Side-chain substitutions in a minibinder against a putative gamma-glutamylcyclotransferase

The target is a putative gamma-glutamylcyclotransferase from Verrucomicrobiales, or possibly one domain of it. The site spans several helices and loops, where aromatic and aliphatic side chains mingle with charged ones.

Target sequence: MSDKSRLFTYGTLTFQEVMIHLIGREIPYEKAKINGYSAFVVKGQNFPALRKTTSSSSTNGIMYSNLETEDWKILDQFEDYFYNRVVEEIVLEDGTHQKAFTYVVSPKFYYLLDSNVWDSKKFQNNSLNSFLDMIIGFDNK

The binder has 67 residues and meets the site with two helices.

Starting design: SRFREFERRLGERLRRQMQEQLEEIAEDESLSPEEKAEAAEDLRQFYLWVFRKSLRIYRILARAAEQ

Predicted starting complex, target first:
């Protein structure tokens, strides 16, 4: 049951305002990472996709807790078509391991991934202007 | 409005990107006709989803910025 109440996220759901709007309440979160996965740039877009890679790879993000059954319906619709929801082992800052759901890219969309690794710092400051600069500025070059 | 300008610019970009990738699928000799049709439909659904998701995020962040 505890693995069904946790979400590891690394992209737009790290925006707490987005998560709060989607599920209608504030829930606990903490810094975390997932081993064995890399987050790649989606070609022509300004959001990441998580894909299983080598065991030495890792991706930083956050882990939300206290999700409820109805929340997953909303989150699956929000992430739905491009990602699959899977259970993985997540490492917390204190070194403990917990299982959590995470959204990984569907294999049918692997061809849309760039070889460039996603810069997770792009989502650290969750302002509208930062989001617009990422999306609109993507046309330059 | 700022939202409508964002919506217009994003829509134009996504349509251009989608058309380019649909042409790549159509020219991919490694795919059967059935595989091409499936890939094209998946790609159309992907771009529609990106569009809707990006507009939703815009509205959420814009409302938060007003607070």
């Amino acid at each position: 049951m505890s693995d069904k109440s946790r979400l590891f996220t690394y992209g737009t759901l790290t925006f707490q305002e987005v998560m709060i709007h989607l599920i209608g309440r504030e829930i606990p979160y903490e810094k975390a990472k997932i081993n064995g996965y890399s987050a790649f740039v989606v070609k022509g877009q300004n959001f990441p996709a998580l894909r299983k890679t080598t065991s030495s790879s890792s991706t930083n993000g956050i882990m939300y807790s206290n999700l409820e059954t109805e929340d997953w319906k909303i989150l699956d619709q929000f992430e739905d078509y491009f990602y699959n929801r899977v259970v993985e082992e997540i490492v917390l800052e204190d070194g403990t391991h917990q299982k959590a759901f995470t959204y990984v890219v569907s294999p049918k969309f692997y061809y849309l991934l760039d070889s460039n690794v996603w810069d997770s710092k792009k989502f650290q400051n969750n302002s509208l202007n930062s989001f617009l600069d990422m999306i609109i500025g993507f046309d330059n070059k | 409005s700022r939202f409508r300008e964002f919506e217009r610019r994003l829509g134009e970009r996504l349509r251009r990107q989608m058309q380019e990738q649909l042409e790549e699928i159509a020219e991919d000799e490694s795919l059967s006709p059935e595989e091409k049709a499936e890939a094209a439909e998946d790609l159309r659904q992907f771009y529609l989803w990106v569009f809707r998701k990006s507009l939703r995020i815009y509205r959420i962040l814009a409302r938060a910025a007003e607070q």

Every structure and every effect on binding described here comes from computation, with no experiment behind it. Each design modifies the running best, initially the starting design, and is compared with it.

1. The pair p.Tyr47Trp + p.Ala64Leu is predicted to be severely damaging. On the binder's second helix, Trp47 only grazes target Lys43 and Gln45, while Leu64 keeps alanine's contact with target Glu17 and adds Leu128. Binder Phe46 loses target Phe47, and binder Gln17 loses its hydrogen bond to target Gly44. The added bulk may unsettle the fit, but neither substitution can be blamed alone.

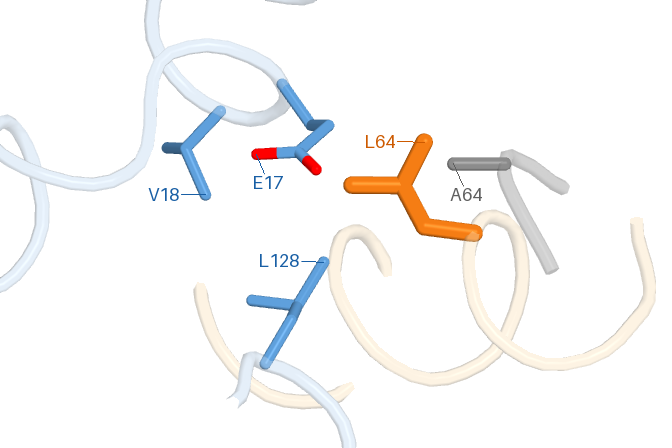
Substitution p.Ala64Leu, with the old side chain gray, the new one orange, and target Glu17, Val18 and Leu128 blue. In every panel, a dashed line is a polar contact in that particular model; the text goes by what most predictions agree on, which may be fewer bonds.

2. With p.Glu41Arg, predicted binding is essentially unchanged. Neither side chain at this second-helix position makes lasting contact with the target, which probably explains why reversing the charge matters so little.

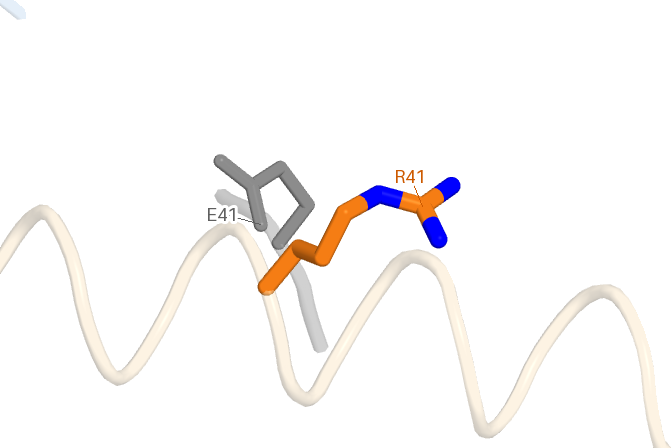
Substitution p.Glu41Arg, with no target residue near enough to draw.

3. The combination p.Arg13Asn + p.Arg16Phe is predicted to be tolerated. It removes both arginines' salt bridges to target Asp139, along with Arg13's hydrogen bonds to the target backbone at Ile135 and Ile136. These first-helix links look substantial, yet seem dispensable here.

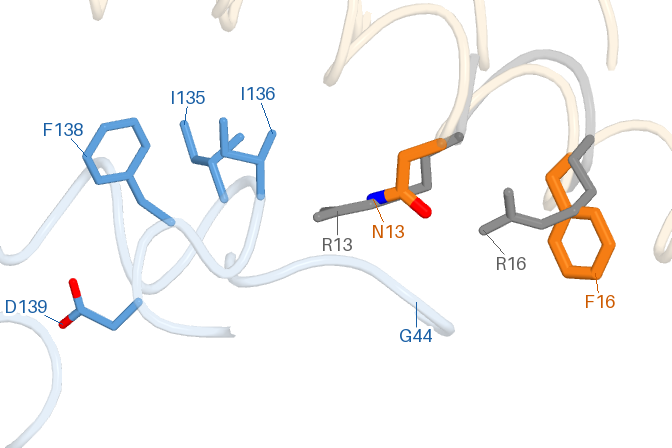
Substitutions p.Arg13Asn + p.Arg16Phe near target Ile135, Ile136 and Asp139.

4. A design carrying p.Tyr58Ile is predicted to bind about as well. On the second helix, tyrosine lies against target Leu128 and Leu132, whereas isoleucine meets Phe131 and Leu132. This hydrophobic patch apparently accepts either shape.

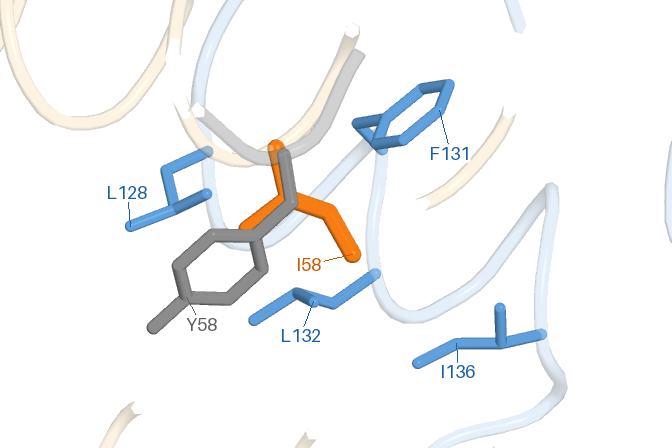
Substitution p.Tyr58Ile beside target Leu128, Phe131 and Leu132.

5. Introducing p.Arg9Gln leaves predicted binding much the same. The first-helix glutamine rests against target Ile136, which arginine only skims, but the closer contact brings no evident benefit.

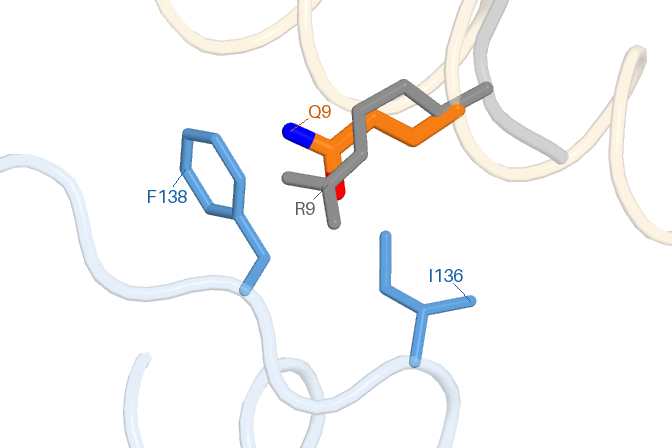
Substitution p.Arg9Gln with target Ile136 and Phe138.

6. Together, p.Phe6Asn + p.Gln17Met are predicted to be tolerated. On the first helix, Asn6 trades target Leu132 for Phe138, and Met17 stays against target Gly44 without glutamine's hydrogen bonds to Gly44 and Gln45. New hydrophobic contacts along the second helix may compensate. The starting design remains the running best.

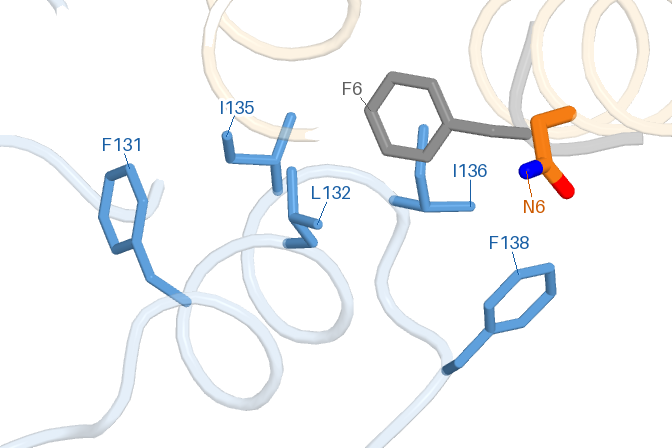
Substitution p.Phe6Asn near target Leu132, Ile136 and Phe138.

7. With p.Ile57Leu + p.Ala62Arg, the design is predicted to bind more tightly. On the second helix, Leu57 keeps target Thr12 and Phe78 and exchanges Phe131 for Val18. Arg62 lies against target Leu132, where alanine only brushes Leu128. Leucine's different branching and arginine's long aliphatic stem may both suit this nonpolar surface, though their contributions cannot be separated. Both enter the running best.

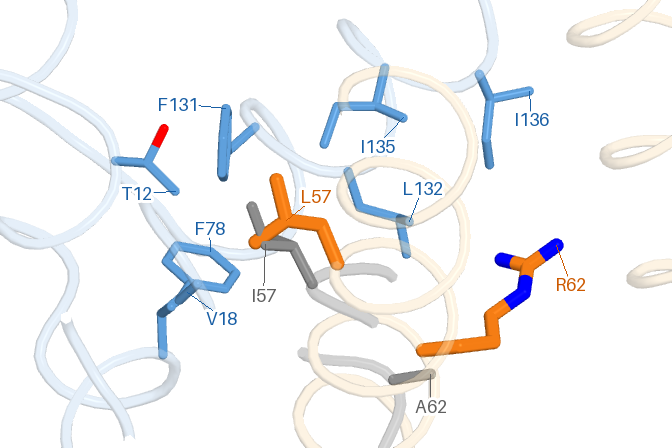
Substitutions p.Ile57Leu + p.Ala62Arg with target Thr12, Val18, Phe78, Phe131 and Leu132.

8. The p.Leu43Ala design is predicted to bind more weakly. Leucine on the second helix nestles against target Tyr111 and Leu112, while alanine scarcely reaches Tyr111. A methyl group is probably too small to cover this hydrophobic spot.

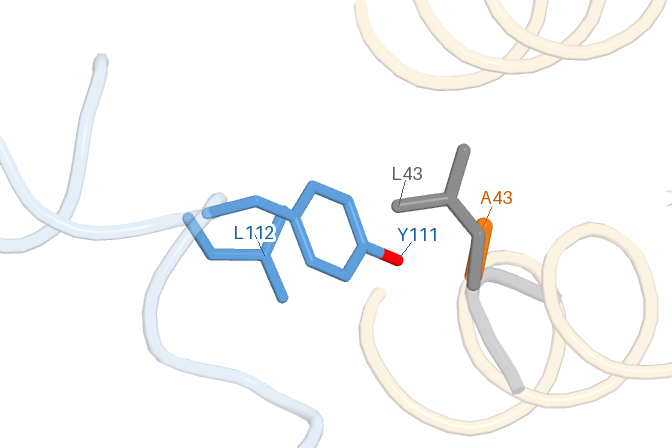
Substitution p.Leu43Ala beside target Tyr111 and Leu112.

9. With p.Phe46Ile, the design is predicted to bind far worse. The second-helix phenylalanine sits among target Phe47, Phe82, Phe109 and Leu112. Isoleucine keeps most of these neighbors but swaps Phe47 for Tyr81. A broad, flat ring likely fills this aromatic cluster better than a short, branched chain.

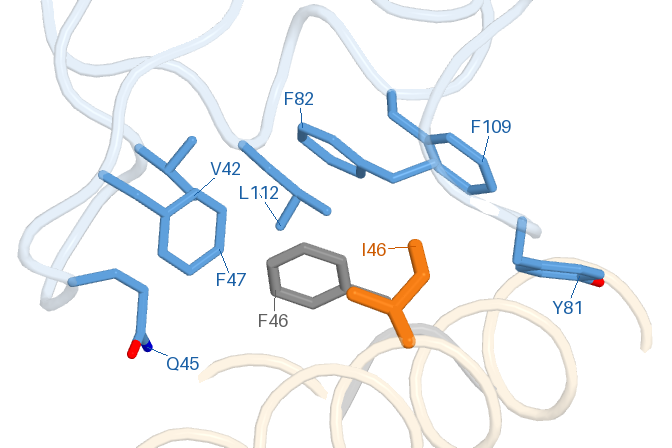
Substitution p.Phe46Ile among target Phe47, Tyr81, Phe82, Phe109 and Leu112.

10. The substitution p.Ala39Ile is predicted to be neutral. Either residue makes only glancing contact with target Tyr111, so extra hydrophobic bulk at this point on the second helix appears to go unused.

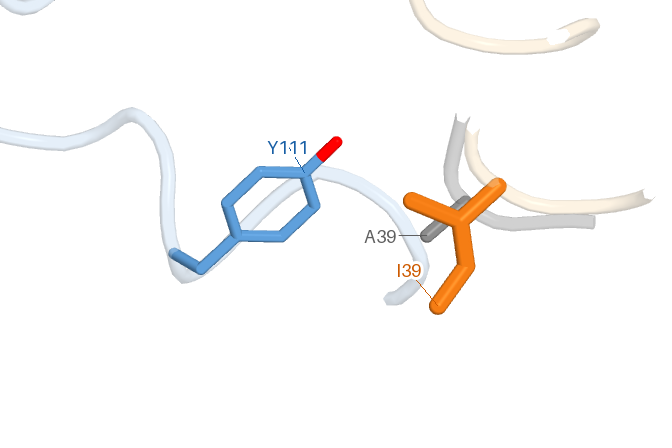
Substitution p.Ala39Ile near target Tyr111.

11. Making p.Gln21Asp is predicted to be damaging. The first-helix glutamine lightly touches target Lys43 and Leu112, while aspartate forms a salt bridge with Lys43. However, binder Leu43 loses target Leu112 and binder Phe46 loses target Phe47. The new charge pair may come at the expense of more valuable hydrophobic packing.

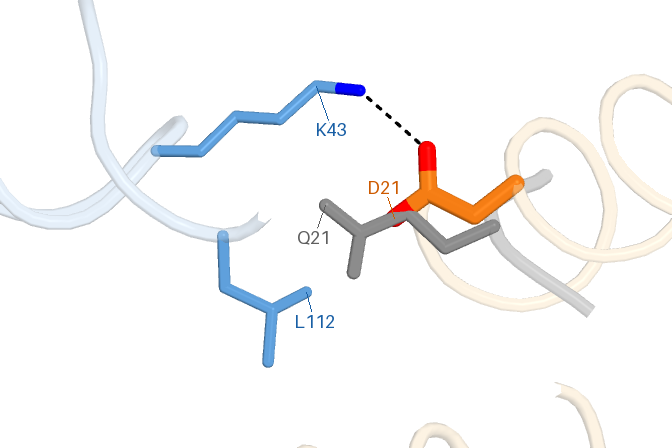
Substitution p.Gln21Asp with target Lys43 and Leu112.

12. Predicted binding holds steady with p.Arg56Glu. Both side chains sit on the second helix at the fringe of target Leu22 and Phe78, and charge seems unimportant there.

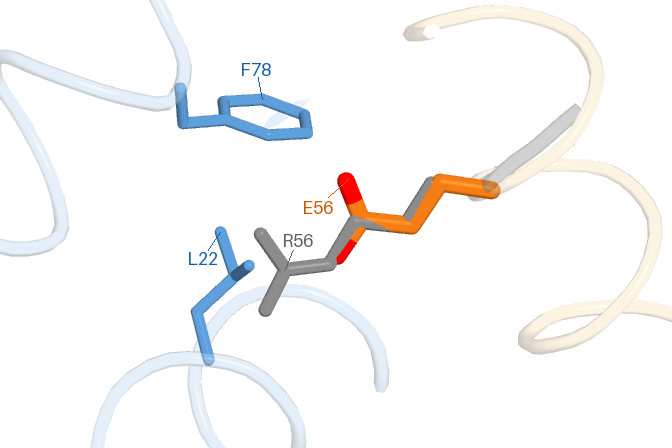
Substitution p.Arg56Glu near target Leu22 and Phe78.

13. The p.Gln45His design is predicted to bind better. Glutamine on the second helix leans on target Tyr81; histidine keeps that contact and also meets target Asp80, forming a hydrogen bond. A compact polar ring plausibly suits this pairing of an acid and an aromatic. The gain comes even though binder Lys53 loses its salt bridge to target Glu79, and His45 joins the running best.

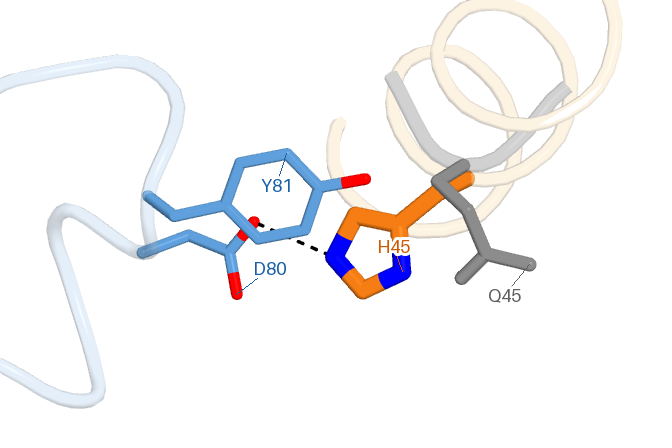
Substitution p.Gln45His beside target Asp80 and Tyr81.

14. The pair p.Arg62Lys + p.Ala64Val is predicted to be tolerated. Lysine, also long and positively charged, preserves the contact with target Leu132. Valine engages target Glu17 and Leu128 more fully than alanine, but the pair offers no net advantage and is not kept.

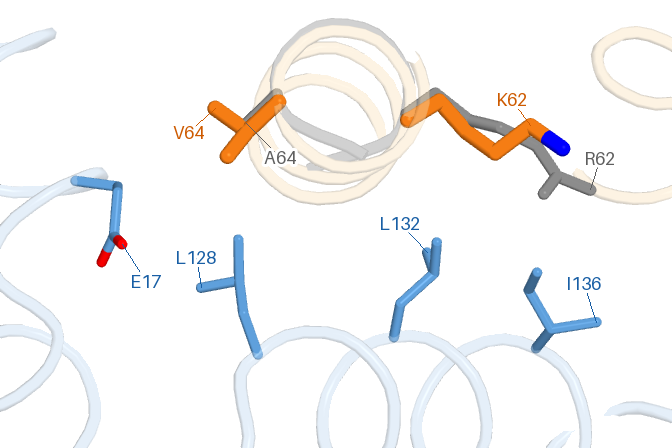
Substitutions p.Arg62Lys + p.Ala64Val with target Glu17, Leu128 and Leu132.

15. With p.Arg16Ser, the design is predicted to bind about equally well. Arginine now only brushes target Lys141, and serine has no stable partner. As in design 3, this arginine appears expendable.

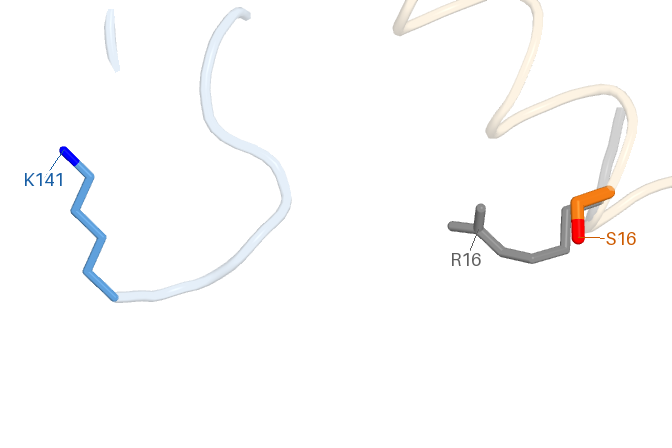
Substitution p.Arg16Ser near target Lys141.

16. Combining p.Leu10Arg + p.His45Tyr gives a design predicted to bind more weakly. Tyr45 retains histidine's contacts with target Asp80 and Tyr81. On the first helix, Arg10 adds a hydrogen bond to the backbone of target Ile135 and a salt bridge to Asp139, while binder Arg13 loses its bonds to target Gly44, Gln45 and Asp139. The arginines may compete, or tyrosine may fit less well; neither effect is isolated.

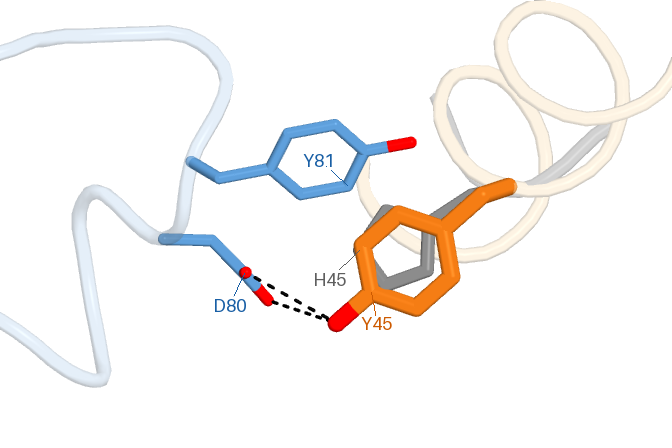
Substitution p.His45Tyr beside target Asp80 and Tyr81.

17. The design with p.Gln17Thr + p.Phe46Ile is predicted to bind worse. The shorter Thr17 gives up the hydrogen bonds to target Gly44 and Gln45. Ile46 exchanges target Val42, Phe47 and Leu112 for Tyr81 and Phe109, and binder Trp49 also loses target Phe47. This echoes design 9, although threonine's share is unknown.

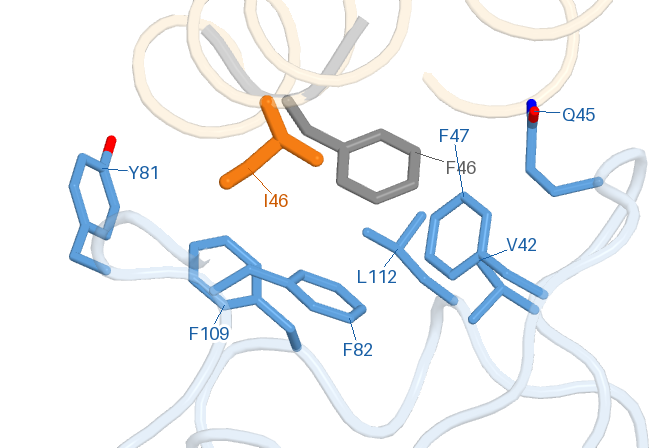
Substitution p.Phe46Ile among target Val42, Phe47, Tyr81, Phe82 and Leu112.

The overall best is design 13, which carries p.Gln45His + p.Ile57Leu + p.Ala62Arg. It is predicted to bind much more tightly than the starting design, and its interface is modelled with confidence.

Final design: SRFREFERRLGERLRRQMQEQLEEIAEDESLSPEEKAEAAEDLRHFYLWVFRKSLRLYRILRRAAEQ

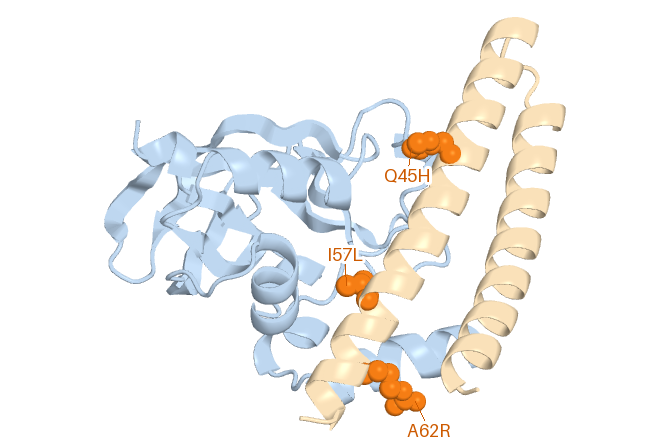
The final complex, with the target pale blue, the binder pale orange, and side chains that differ from the start as orange spheres.

The predictions favor an interface built mainly on the binder's second helix. They prefer an aromatic ring at position 46 against target Phe47 and Phe82, a leucine-sized hydrophobe at 43 against target Tyr111 and Leu112, and histidine at 45 to hydrogen-bond with target Asp80. Leucine at 57 is favored in combination with a long side chain, arginine or lysine, at 62. Binder Trp49 also sits in the aromatic cluster, though no substitution tests it.

Binder positions 9, 16, 39, 41, 56 and 58 appear permissive for the residues tried. The predictions argue against shrinking Leu43, putting isoleucine at 46, enlarging 47 and 64 together, or pairing Arg10 with Tyr45. They also disfavor aspartate at 21, which suggests that a new salt bridge on this target is a poor trade if it disturbs the hydrophobic contacts nearby.